Substitutions in a minibinder against a YdhG-like domain-containing protein

The target is a YdhG-like domain-containing protein.

Target sequence: MKELKEKFKTIDEYIRTFPAEVQIELEKMKKTIQEVAPEATEAIRYQMPTFRLNNKNLVHFAAFKNHIGFYPIPSGIEAFKKELSLYKQGKGSVQFPLDKPVPYELVKKIVTFRVAENMKESKSGY

Starting binder: MLTEKEMKIVKDLIYLINYIVPKLAEIQYEIKLSKKEDDEISTIINTLMEIDEILEDIKDEDERRRAQ

Backbone model:
């Protein structure tokens, strides 16, 4: 089996493959995450924009035909279960419809929680 | 430390997960699914992501030890 060559190397490459109106929402998502996690590094995992912090995946996001998928892992979904109740959810994912405003203020809160969680995990090595 | 063979197995499994997850996500939204079916696929995707993170931790730890 040959090593996987990623279709995209950067989040910006990923974003550029979409129609202009979708690019706007993806850029806003990227900026929102960077604002609350300035130390996080960019990656592509599962062909999706990914932010990593302390050698762990922090969050993922992607555009689909009719929604933005946001993947803050199960703890991020559980911690904001009530605020996310208006959106379609899976165990570690939530869907933000593209025909409605994406709730970037809620995304900020979720990523802030994930950063705090990530920092506790990396400091508990003693 | 992992042998070359063991590290290749880890990398091959990471490759398979990175291949499967995006395909499942695209199929999930291309095919009309019941709520239950949609929930089950989301759980499977999340489980694969968890396995991938374990494999990445194994790979990263081995690479870190070799660099010391």
């Amino acid at each position: 089996m040959k090593e996987l060559k990623e279709k995209f190397k950067t989040i910006d490459e990923y974003i550029r493959t979409f129609p202009a109106e979708v690019q706007i929402e993806l850029e806003k998502m990227k900026k929102t995450i960077q604002e609350v996690a300035p130390e996080a590094t960019e990656a592509i995992r599962y062909q999706m924009p990914t932010f990593r912090l302390n050698n762990k995946n922090l969050v993922h996001f992607a555009a689909f035909k009719n929604h933005i998928g946001f993947y803050p892992i199960p703890s991020g979904i559980e911690a904001f279960k009530k605020e996310l109740s208006l959106y379609k959810q899976g165990k570690g994912s939530v869907q933000f419809p593209l025909d409605k405003p994406v709730p970037y203020e809620l995304v900020k809160k979720i990523v802030t929680f994930r950063v705090a969680e990530n920092m506790k995990e990396s400091k508990s090595g003693y | 430390m992992l042998t070359e063979k063991e590290m290749k197995i880890v990398k091959d499994l990471i490759y398979l997960i990175n291949y499967i997850v995006p395909k499942l996500a695209e199929i999930q939204y291309e095919i009309k699914l019941s709520k239950k079916e949609d929930d089950e696929i989301s759980t499977i995707i999340n489980t694969l992501m968890e396995i991938d993170e374990i494999l990445e931790d194994i790979k990263d730890e081995d690479e870190r030890r070799r660099a010391q």

All structures and binding outcomes here are predictions, with no experimental measurement behind them.

The first variant combines V21→F in binder helix 1 with E53→S in helix 2, and predicted binding is greatly reduced. In the starting design, V21 rests against target Y46 and E53 hydrogen-bonds to the backbone of target N57. The variant has no reliable pose, and the two effects cannot be separated. The starting design remains the incumbent.

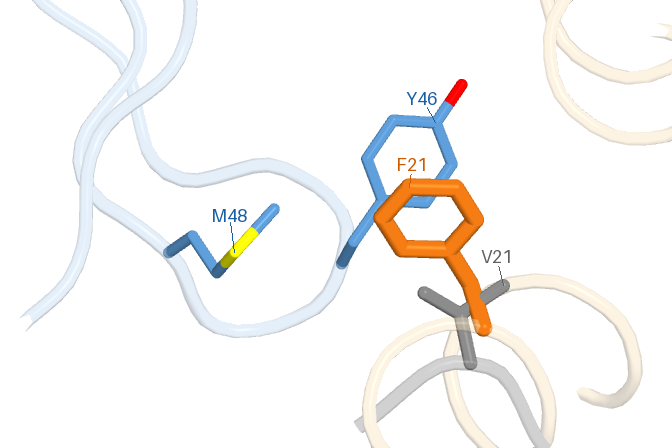
V21→F beside target Y46 and M48, with the old side chain gray, the new one orange and target residues blue. These views use one predicted model apiece and draw its polar contacts as dashes; some don't hold up in repeat predictions, and the text doesn't count them.

P22→Y in helix 1 is expected to reduce affinity. Proline touches both Y46 and Q47 of the target, whereas tyrosine keeps only Q47. The compact proline ring probably fits beside target Y46 in a way the longer side chain cannot. P22 stays.

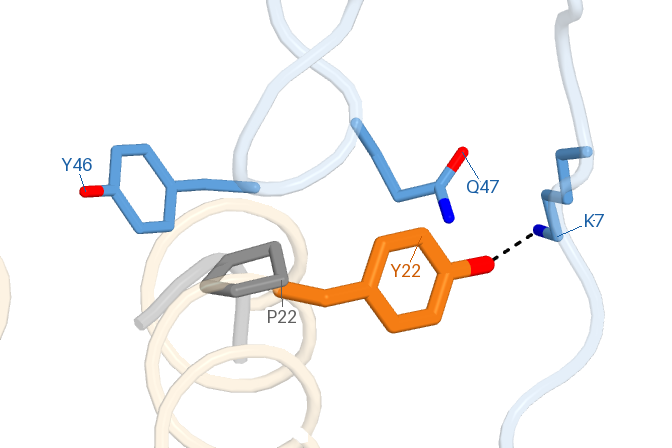
P22→Y with target K7, Y46 and Q47.

With V21→W alone, the modelled interface deteriorates severely. Valine lies against target Y46, and with tryptophan in its place the binder cannot be placed with confidence. Together with the phenylalanine variant, this suggests there is little room here for an aromatic ring. V21 stays.

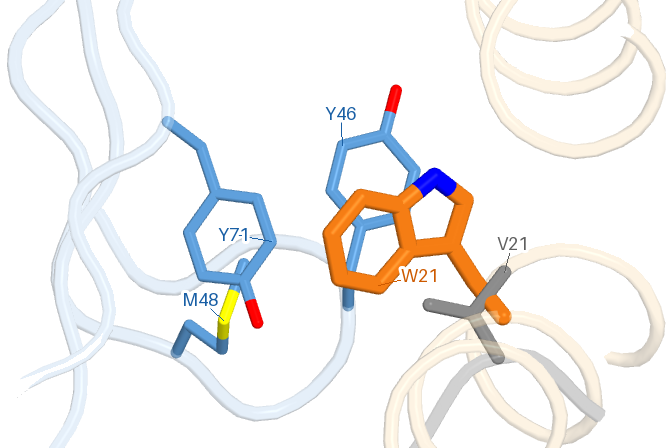
V21→W with target Y46, M48 and Y71.

E53→F with D60→P, both in helix 2, is expected to reduce affinity greatly. Phenylalanine cannot reproduce the glutamate's hydrogen bond to the target N57 backbone. Binder D60 has no lasting target contact, though proline could disturb its helix. No dependable pose emerges to test either explanation, and the pair is dropped.

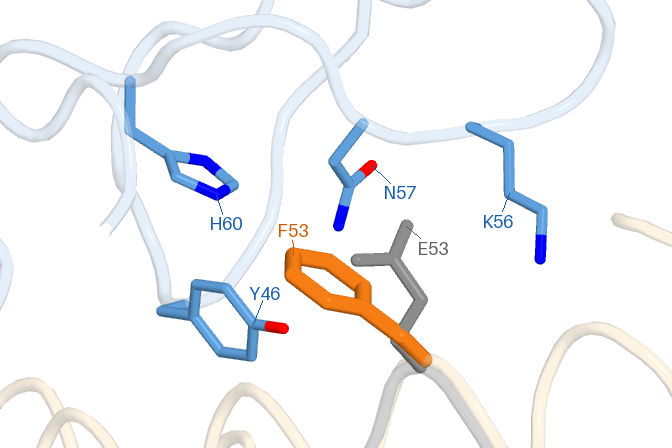
E53→F overlaid on the earlier pose, near target Y46, K56, N57 and H60.

With A25→I and D57→W, predicted binding is improved. In helix 1, alanine reaches only target F64, while isoleucine also meets M48 and Y71. In helix 2, tryptophan gives up the aspartate's salt bridge to target K56 and finds no stable partner. Fuller hydrophobic packing at position 25 is a plausible cause, but the pose shifts and neither substitution is isolated. Both enter the new incumbent.

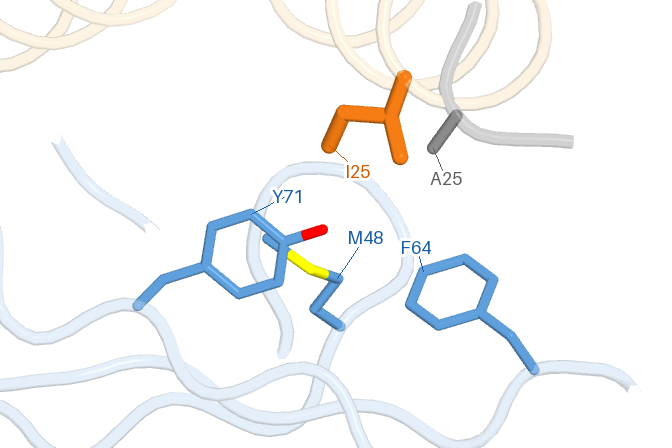
A25→I with target M48, F64 and Y71.

N46→W with E53→W, both in helix 2, is expected to reduce affinity. Binder N46 touches target P74, and its replacement extends to I73, K91 and G92 as well. Binder W53 still lies against target K56 and N57 but loses the backbone hydrogen bond. The added packing may not repay that loss. Neither is kept.

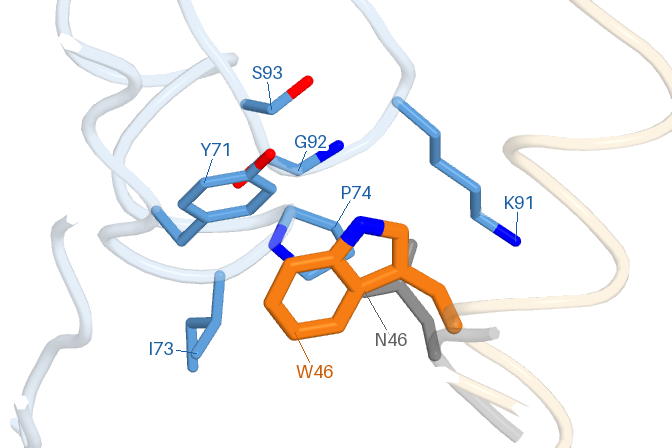
N46→W with nearby target residues, including I73, P74, K91 and G92.

For S42→K with E53→P, predicted binding is sharply reduced. Binder S42, in helix 2, only grazes target G90 and K91. Proline at 53 removes the side chain that bonds to target N57 and may also bend the helix, although the pose is too uncertain to show this. The incumbent stands.

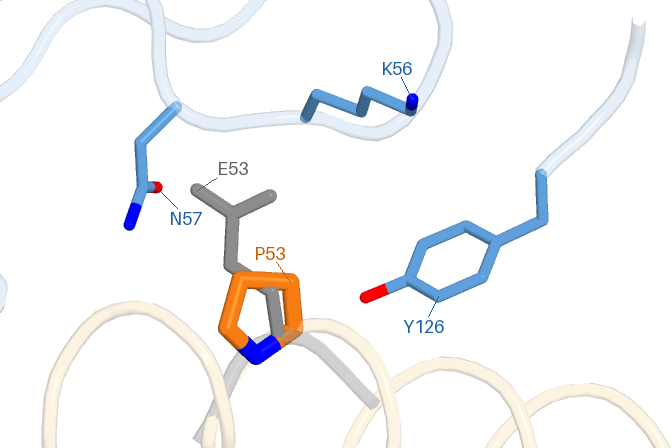
E53→P overlaid on the earlier pose, near target K56, N57 and Y126.

N18→Q in helix 1 is expected to enhance affinity. Both amides sit against target Y46 and hydrogen-bond to its backbone, so the contacts alone do not explain the gain. The extra methylene may let the same bond form with less strain. Q18 joins I25 and W57 in the incumbent.

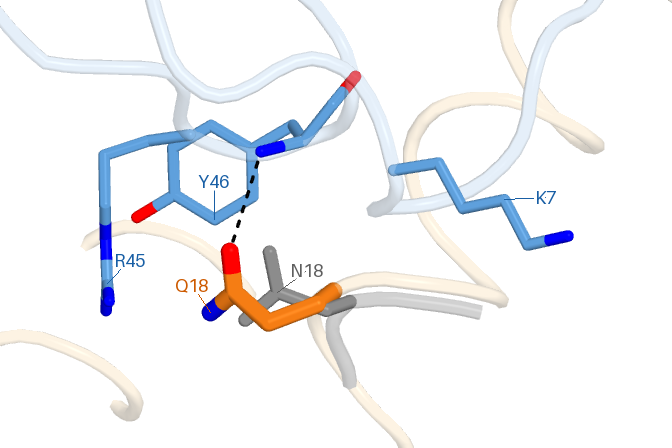
N18→Q with target K7, R45 and Y46.

With M49→W in helix 2, the modelled interface deteriorates badly. The incumbent's methionine touches target Y46, and tryptophan adds M48, H60 and Y71. Wider contact does not guarantee a better fit: the rigid indole may crowd a site that flexible methionine can adapt to. M49 stays.

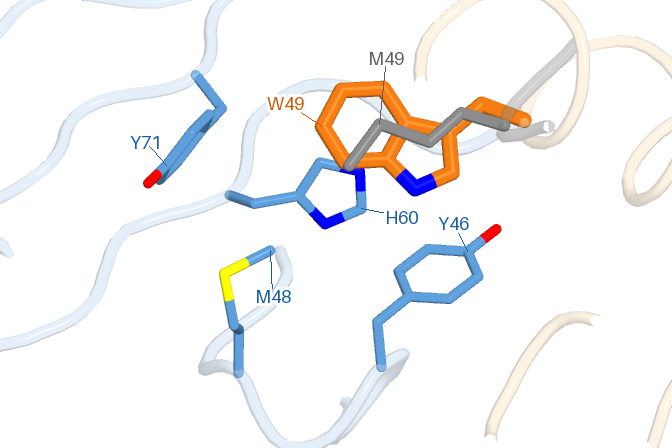
M49→W with target Y46, M48, H60 and Y71.

E53→R with I54→R greatly reduces predicted binding. R53 loses the hydrogen bonds to the backbone and side chain of target N57 and merely brushes I73, while R54 loses the isoleucine's contact with target Y126. Binder I25 also leaves target Y71. Binder Q18 now touches target R45 and binder D38 forms a salt bridge with target K88, apparently without compensating. Positive charge near target K56 may contribute, and the pair is dropped.

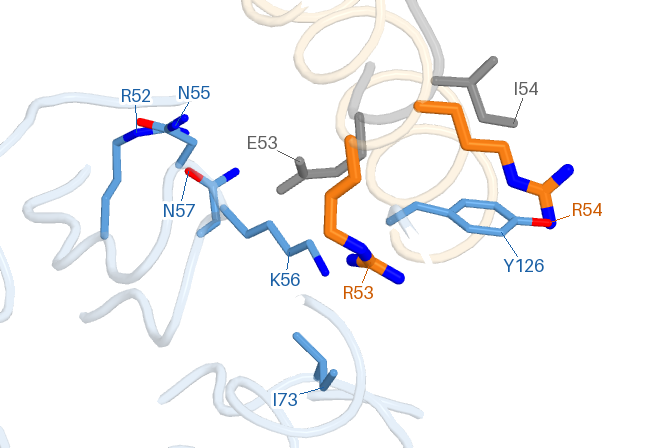
E53→R and I54→R with target residues including K56, N57, I73 and Y126.

E26→N with E53→Y is expected to reduce affinity substantially. Binder position 26, in helix 1, has no persistent target contact before or after. Tyrosine at 53 gives up the glutamate's hold on target N57 and gains nothing steady, which makes it the likelier cause. The incumbent is unchanged.

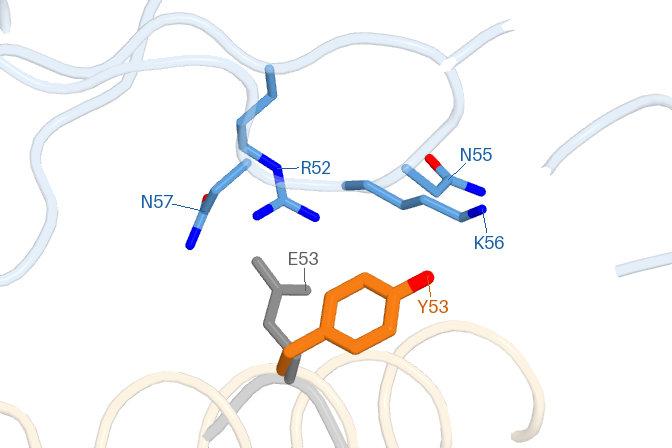
E53→Y with target R52, N55, K56 and N57.

After D52→A in helix 2, predicted binding is greatly reduced. Aspartate forms a salt bridge with target R45 and a hydrogen bond with Y46, while alanine only touches Y46. The pose shifts, and packing is lost between binder I25 and target Y71 and between binder E53 and target N57. The carboxylate appears to help position the whole binder, and D52 stays.

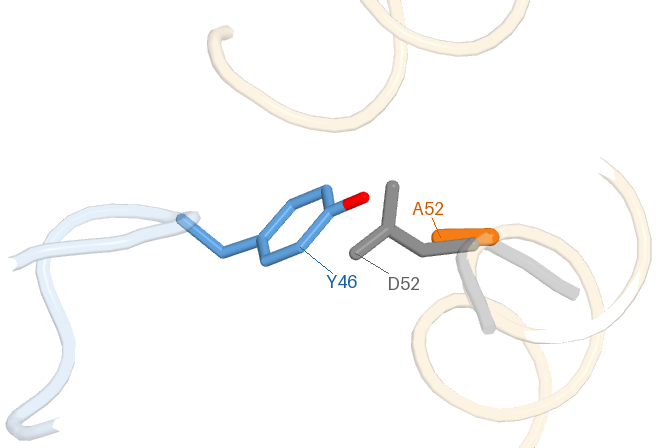
D52→A beside target Y46, with the old binder overlaid on the new pose.

With P22→L and Y29→L in helix 1, the modelled interface deteriorates severely. L22 keeps target Q47 but loses Y46, as tyrosine did. Binder Y29 lies against target F64, H67 and Q95 and hydrogen-bonds to the latter two, whereas leucine keeps only F64. Binder I25 also loses target Y71. Either substitution could contribute, and neither is kept.

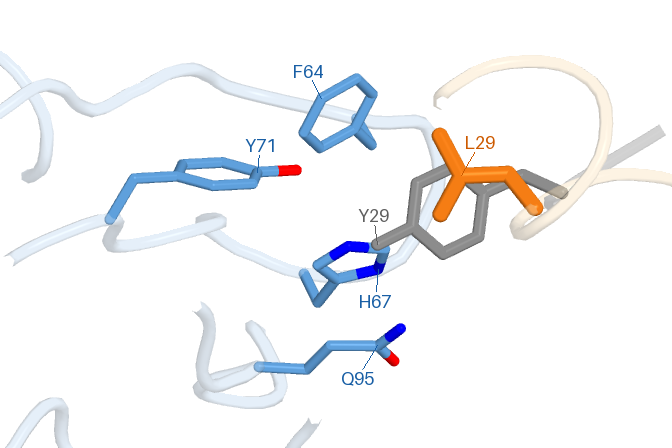
Y29→L with target F64, H67, Y71 and Q95.

N46→T with W57→N leaves predicted binding essentially unchanged. Threonine retains the contact with target P74 and adds K91, while binder position 57 has no regular partner in either form. This hints that the tryptophan contributes little. The incumbent keeps N46 and W57.

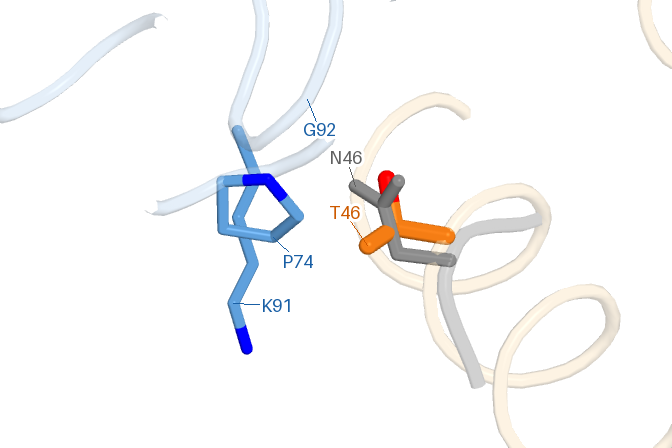
N46→T with target P74, K91 and G92.

I25→V with E53→K is expected to reduce affinity sharply. Valine shortens the side chain that spans target M48, F64 and Y71, and lysine reverses the charge of the residue bonded to target N57. Without a trustworthy pose, their shares remain unknown. Both are discarded.

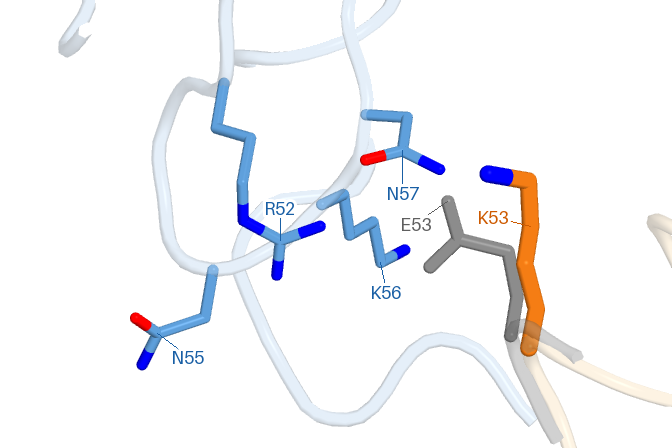
E53→K overlaid on the earlier pose, near target R52, N55, K56 and N57.

For Q18→H with E56→Q, predicted binding is much reduced. Histidine stays against target Y46 but loses the bond to its backbone, and neutral Q56 in helix 2 gives up the salt bridge to target R45. Binder Y15 gains target K2 and E3, while binder I25 loses target Y71. Either polar loss could matter, and the incumbent stands.

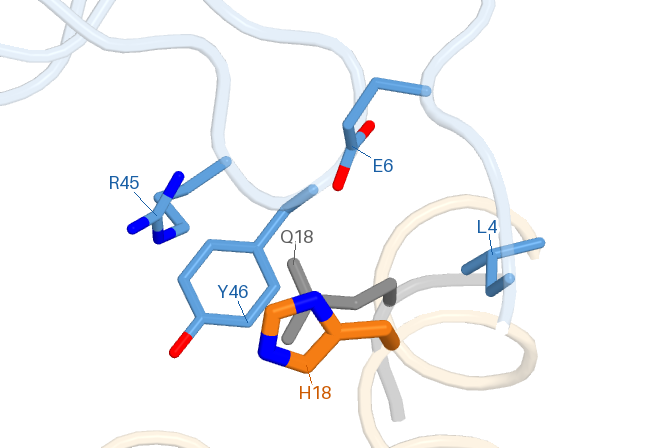
Q18→H with target L4, E6, R45 and Y46.

With D52→L and I54→Q, the modelled interface deteriorates drastically, leaving no reliable pose. Leucine cannot make the aspartate's polar bonds to target R45 and Y46, consistent with the alanine result. Glutamine may also weaken the contact with target Y126. Neither is carried forward.

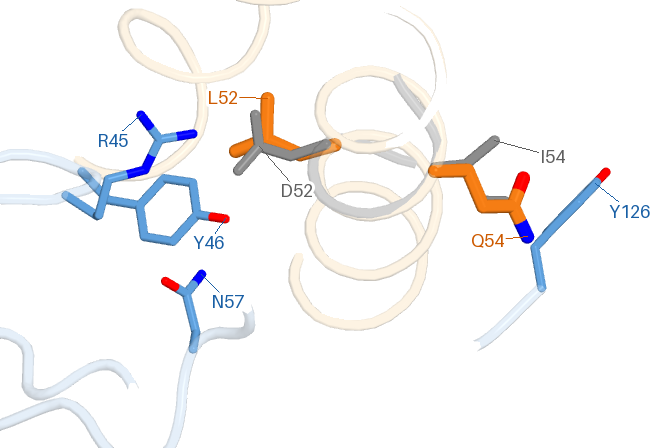
D52→L and I54→Q overlaid on the earlier pose, near target R45, Y46, N57 and Y126.

Y19→F with Y29→V, both in helix 1, is expected to enhance affinity. Y19 has no consistent target contact, but phenylalanine settles against target L4, K5, E6 and Q47, perhaps because it has no hydroxyl to bury. V29 keeps target F64 and H67 while losing Q95 and the tyrosine's hydrogen bonds, so those bonds seem dispensable here. Binder D39 gains contact with target K91. Neither substitution can be credited alone, and both are kept.

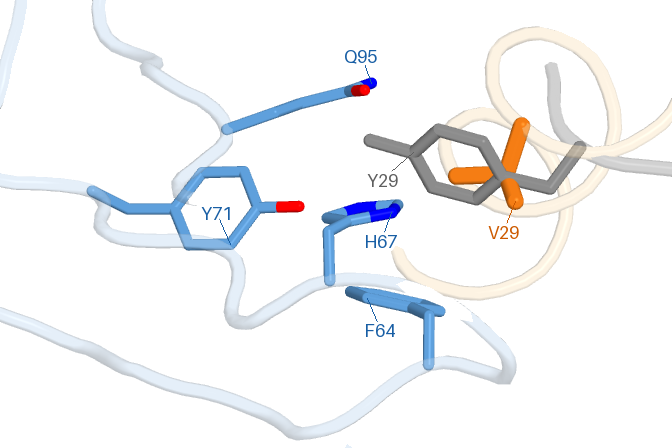
Y29→V with target F64, H67, Y71 and Q95.

This incumbent is the best design overall, carrying N18→Q, Y19→F, A25→I, Y29→V and D57→W. Its predicted binding is greatly improved over the start, and its interface is modelled with confidence.

Final binder: MLTEKEMKIVKDLIYLIQFIVPKLIEIQVEIKLSKKEDDEISTIINTLMEIDEILEWIKDEDERRRAQ

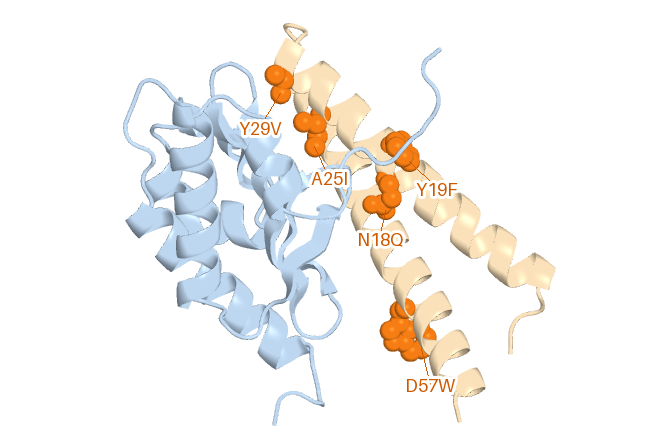
The final complex, with the target pale blue, the binder pale orange and side chains that differ from the start as orange spheres.

The predictions favor a binder that surrounds target Y46 with modestly sized side chains: glutamine at 18 to bond to its backbone, compact V21 and P22, and flexible M49. Helix 1 also suits hydrophobic residues, with I25 across target M48, F64 and Y71, V29 beside target F64 and H67, and F19 against target L4 to E6, although these were tested only in pairs.

On helix 2 the predictions favor acidic side chains: D52 for target R45 and Y46, E56 for target R45, and E53 for target N57. The evidence is most direct for D52. Every variant replacing E53 has reduced predicted binding, as does the one replacing E56, but each carries a second substitution. Binder position 57 appears tolerant. The models argue against removing those carboxylates and against large aromatics at 21, 22 or 49, even when a bigger ring touches more of the target.